A helical phenylalanine, flanked by tyrosines and a methionine, marks the hydrophobic part of this site on the SEC-C domain-containing protein of an Anaerolineae bacterium. The starting design against it is a 94-residue minibinder. Nothing here has been assayed: the structures and all effects on binding are a model's predictions.

Target: MMKISPNAPCPCGRGLKYKKCCGALHRGQPAVTPEDLMRSRYSAYALKNVAYIMKTTHPLSPHYQANPAAWEAQLKIFCDTTRFEKLNVLSTQKGSTPDEGYVTYRATMFQGTRDISSTERSLFRRLQGRWLYVEGK

Starting binder: ESLETKLKKALKKLMNITKEEIEEMEKEISKLQKEFDKEKKKMAKDDYDYLYFLLNTLKNMFDFFKENGGKHSKNSHYPNPFLYQFLKKVLKNQ

At the outset, binder helix 3 lies against target Gln74, Ile77, Phe78 and Thr81, while binder Glu4 and Asp47 form salt bridges with target Arg114. A binder loop hydrogen-bonds through its backbone to target His63 and Trp71, then leads into helix 4, whose Phe82 sits among the target's aromatic side chains. Each mutant is made from the running best.

It would seem from the prediction that N60F/Y78A leaves affinity for the target higher. On helix 3, binder Asn60 touches only target Gln74, whereas phenylalanine also reaches Gln65 and Ala70. Binder loop position 78 keeps its backbone hydrogen bond to target His63 without the ring, and binder Thr57 gains one to target Gln74. Broader packing plausibly helps, though neither replacement is tested alone. Both carry forward.

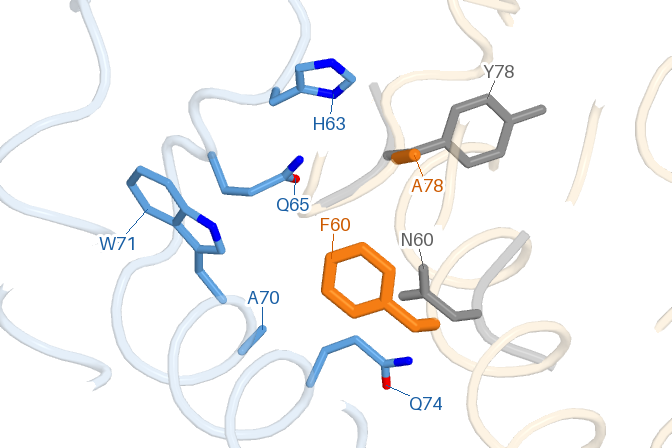
N60F/Y78A near target His63, Gln65, Ala70 and Gln74, with old side chains gray, new ones orange and target residues blue. Throughout, dashed lines are the polar contacts of just the one model drawn; the text follows the consensus of the predictions, so the two can differ.

For E4K/F53W, the predicted call is far worse. Lysine on binder helix 1 turns the salt bridge with target Arg114 into a meeting of positive charges. Tryptophan on helix 3 keeps the old contacts with target Phe78, Thr81 and Gln111, but helix 4 loses contacts with target Phe84 and Lys137. Repulsion is a likely cause, and the bulkier ring may add to it.

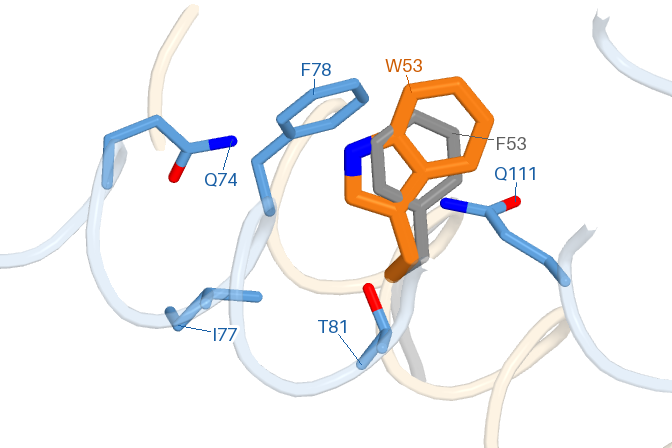
F53W beside target Phe78, Thr81 and Gln111.

Against the running best, the Y84F/K89Y mutant loses on predicted affinity. On binder helix 4, position 84 still rests on target His63 without its hydroxyl. Binder Lys89, however, donates a hydrogen bond to the backbone of target Ser117, and tyrosine finds no lasting contact in its place, which may explain the decline.

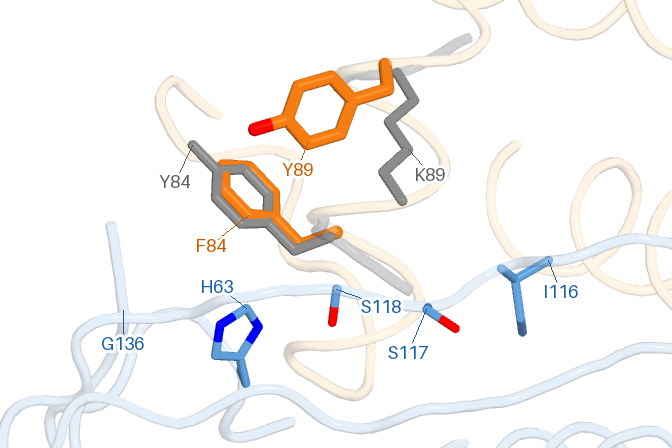
Y84F/K89Y with target His63 and Ser117.

The binder is changed by D49P/N56S, and what follows for modelled binding is enhancement. On helix 3, Asp49 only grazes target Thr81, while proline settles against both Thr81 and Gln111. Serine keeps the contact with target Ile77, and binder Tyr52 gains one with target Thr81. Nonpolar packing here may outweigh losses elsewhere, including the hydrogen bond from binder Thr57. Both replacements join the running best.

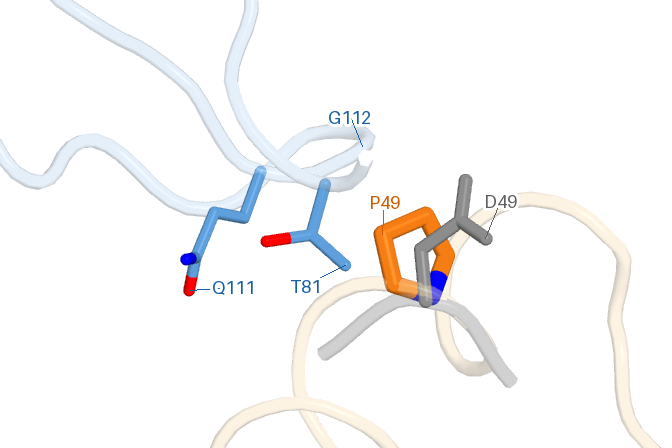
D49P beside target Thr81 and Gln111.

I'd call D46N/H77A neutral for predicted binding. Binder Asn46 stays against target Thr113 and adds a hydrogen bond between their backbones, while loop position 77 gives up its backbone bond to target Gln65. The two effects may cancel, or both may be small.

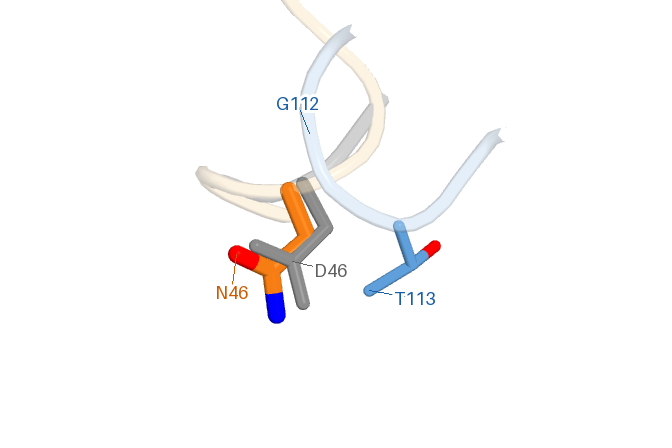
D46N beside target Gly112 and Thr113.

Versus the running best, S73T/N75R is predicted to bind about equally well. In the binder loop, neither residue at 73 holds a target contact. Arginine at 75 stays on target Pro62 and adds a salt bridge to Glu135, perhaps gaining no more than it costs to strip water from the charges.

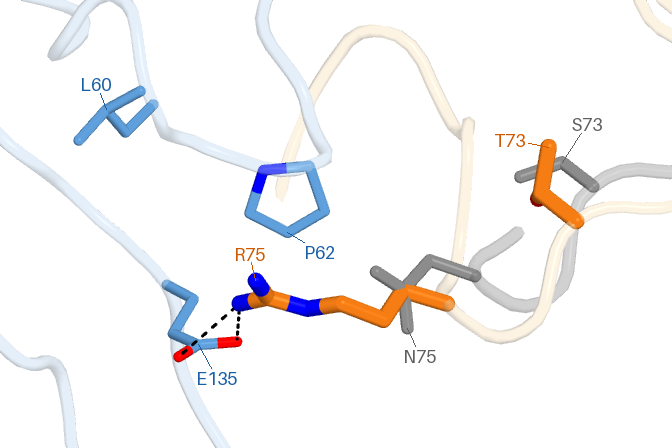
S73T/N75R near target Pro62 and Glu135.

T57N/E67Q would seem to leave computed affinity lower. On binder helix 3, Asn57 hydrogen-bonds to target Gln74, which threonine now only brushes, and position 67 remains at the fringe of target Asn67. Binder His77 loses its backbone bond to target Gln65, but the neutral D46N/H77A loses that too, so the contacts leave this result unexplained.

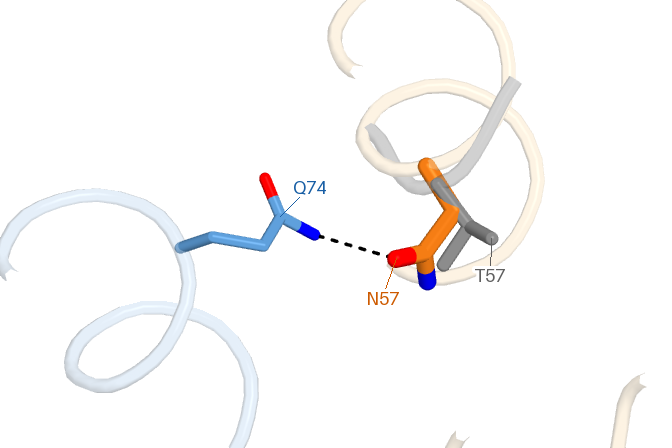
T57N beside target Gln74.

The modelled call on D46E/Q85T is no real difference. The longer acid at binder position 46 still lies against target Thr113. Threonine at 85 largely withdraws from target Ser118, suggesting that the glutamine's packing there contributes little.

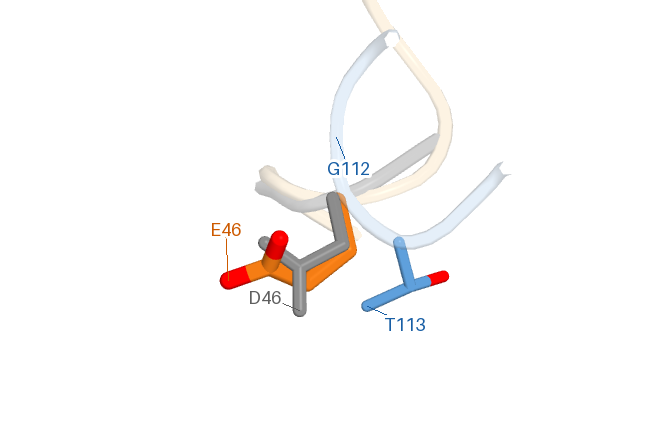
D46E beside target Gly112 and Thr113.

Against the running best, the D63N/E67A mutant roughly ties on predicted affinity. Binder position 63 has no stable partner before or after, and alanine at 67 gives up only a glancing touch on target Asn67. These helix 3 acids appear dispensable, as does the bond from binder His77 to target Gln65, which is lost again.

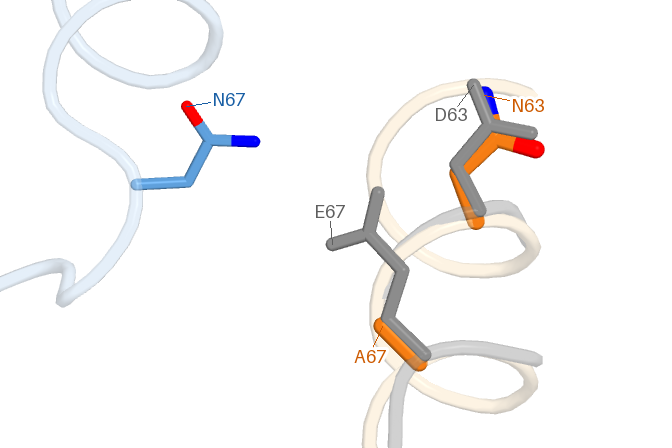
D63N/E67A with target Asn67.

With S56L/Q85R, what follows for predicted binding is severe impairment. Leucine touches target Ile77 as serine does, but binder Tyr52 loses its own contact with that residue. Arginine on helix 4 leaves target Ser118 for a salt bridge with Glu120. Crowding by either larger side chain is possible, and the new charge pair does not rescue the mutant.

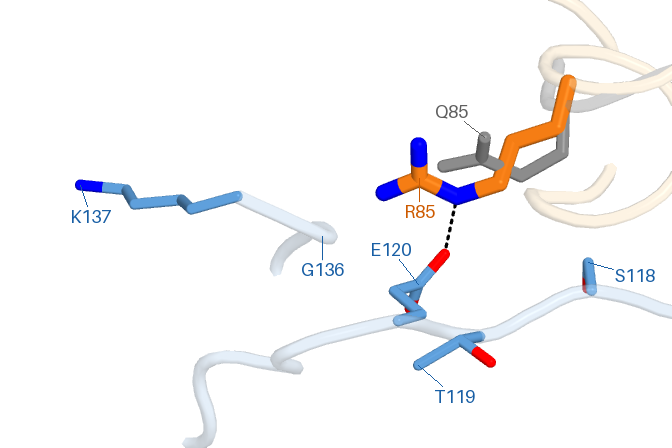
Q85R near target Ser118 and Glu120.

I'd call Y50S/Y52K a predicted loser for binding the target. Binder Ser50 hydrogen-bonds to target Arg114 but lacks the tyrosine's contact with Gln111. Binder Lys52 keeps target Thr81 and lets go of Ile77. The polar replacements seem unable to make up for the broad surfaces of these helix 3 rings.

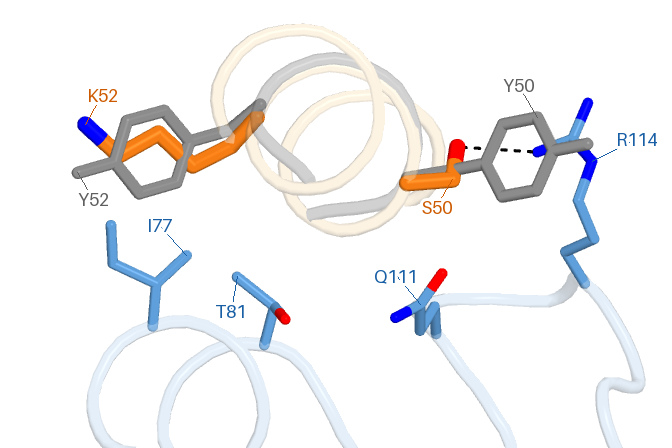
Y50S/Y52K with target Ile77, Thr81, Gln111 and Arg114.

F53N/P79F is expected to bind about as well as the running best. Binder Asn53 loses target Phe78 but hydrogen-bonds to Thr81. In the loop, Phe79 keeps the backbone bond to target Trp71 and extends its packing from Gln74 to Gln65. A gain at one position could be masking a loss at the other.

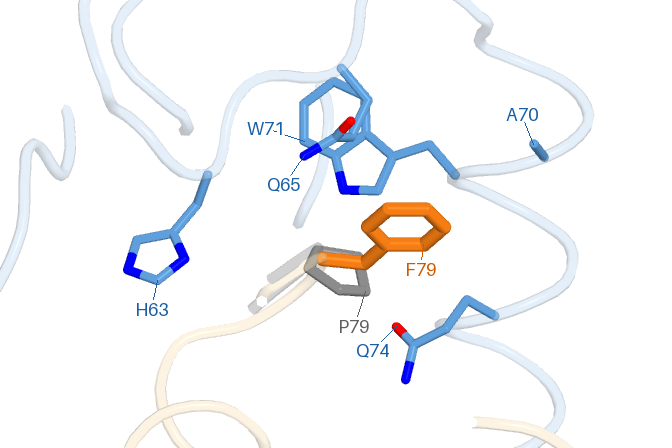
P79F near target Gln65, Trp71 and Gln74.

It would seem that F53Y/F82V leaves modelled affinity lower. Binder Phe82 spans target Tyr45, Phe78, Tyr105, Ala107 and Met109, and the shorter valine no longer reaches Tyr105 or Ala107. Binder Tyr53 meanwhile trades target Thr81 for Ile77. An underfilled hydrophobic pocket is a reasonable explanation, though the effects are not separated.

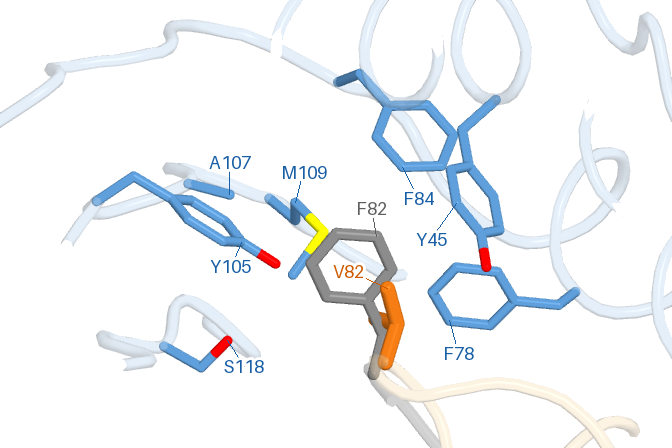
F82V among target Tyr45, Phe78, Tyr105, Ala107 and Met109.

For P79A/L83Q, the predicted call is better. Alanine in the binder loop preserves proline's backbone bond to target Trp71 and its contact with Gln74, while position 83 on helix 4 only skims Gln74 either way. Binder Pro81 regains target His63, although binder Tyr50 and Phe60 lose target Gln111 and Ala70, respectively. The contacts offer no clear cause, but a less constrained loop might seat better. Both replacements carry forward.

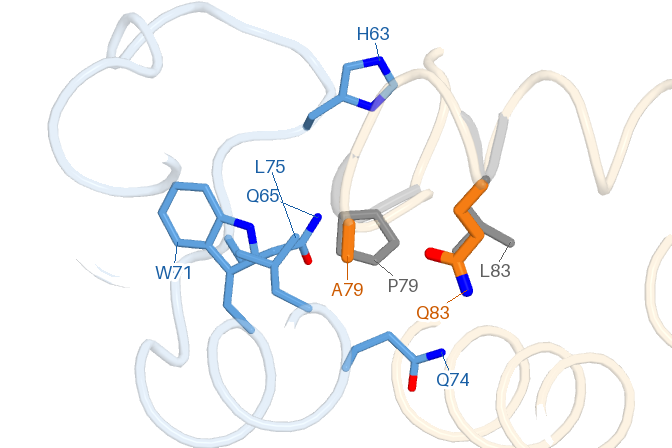
P79A/L83Q near target His63, Trp71 and Gln74.

The binder is changed by F53M/F82H, and the computed result is impaired binding. Methionine on helix 3 loses target Thr81. Histidine loses target Ala107 and brings polar nitrogens into a largely hydrophobic pocket, probably at a cost. The salt bridge from binder Asp47 to target Arg114 also disappears.

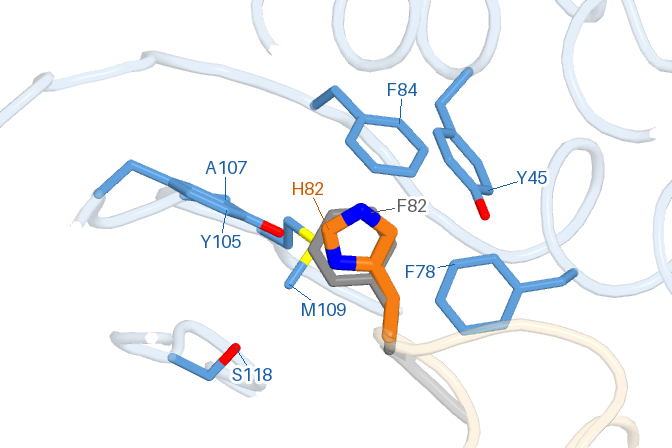
F82H among target Tyr45, Phe78, Tyr105, Ala107 and Met109.

I'd call F60L/A79T a loser for modelled binding. Binder Leu60 retains target Gln74 but falls short of Gln65. Binder Thr79 adds packing against target Gln65 and Trp71, yet its neighbor Ala78 loses a backbone bond to Gln65. Both the shorter reach at 60 and a disturbed loop could contribute.

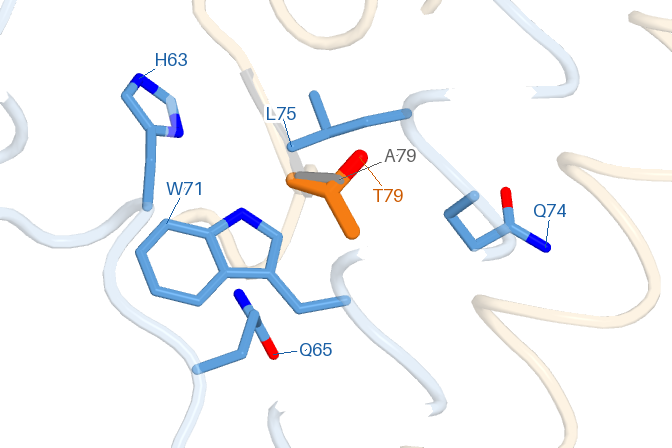
A79T near target Gln65, Trp71 and Gln74.

Versus the running best, F64T/Y84M binds about equally well in the prediction. Position 64 on binder helix 3 makes no sustained target contact with either side chain. Methionine at 84 lies against target His63 as tyrosine does, so that contact seems not to need a ring.

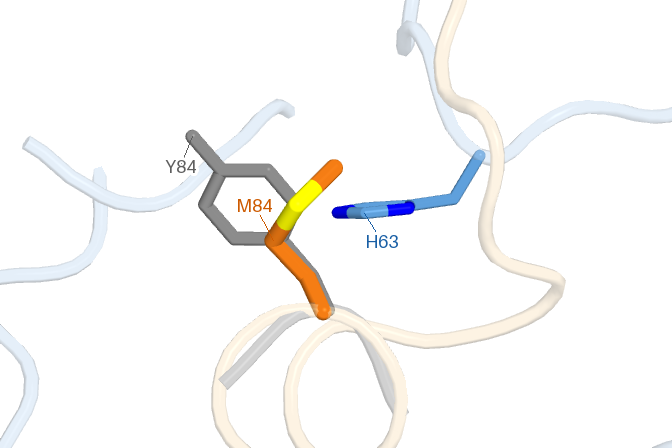
Y84M beside target His63.

The best design overall carries D49P/N56S/N60F/Y78A/P79A/L83Q. It is predicted to bind far better than the start, and its interface is modelled with confidence.

Final binder: ESLETKLKKALKKLMNITKEEIEEMEKEISKLQKEFDKEKKKMAKDDYPYLYFLLSTLKFMFDFFKENGGKHSKNSHAANPFQYQFLKKVLKNQ

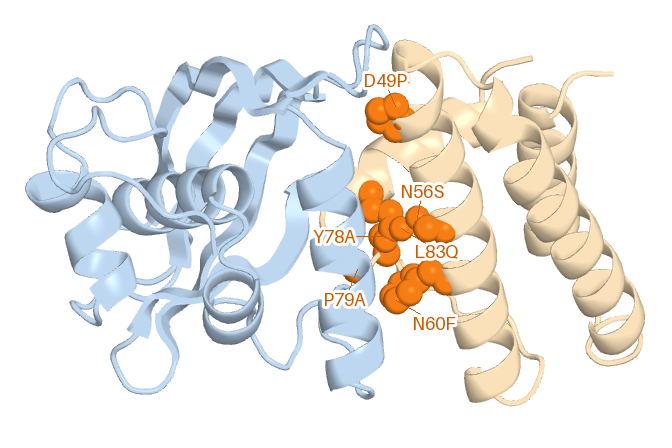
The final complex, with the target pale blue, the binder pale orange and side chains that differ from the start as orange spheres.

For this target, the predictions favor a large nonpolar ring at binder position 82, filling the pocket of target Tyr45, Phe78, Tyr105, Ala107 and Met109. Along binder helix 3, they favor Pro49, Tyr52, Phe53 and a small Ser56 against the target helix bearing Ile77 and Thr81, with binder Phe60 reaching target Gln65 and Gln74. Target Arg114 is best met by acids at binder positions 4 and 47 and tyrosine at 50, and the backbone of target Ser117 by a donor such as binder Lys89. The binder loop makes its hydrogen bonds through the backbone, so alanines suffice at 78 and 79.

Since the replacements come in pairs, these single-position preferences remain inferences. The predictions argue against a positive charge near target Arg114, a small or polar side chain at binder position 82, removing both tyrosines at 50 and 52, and enlarging 56 and 85 together. They give little reason to add a hydrogen bond or salt bridge at the expense of existing packing.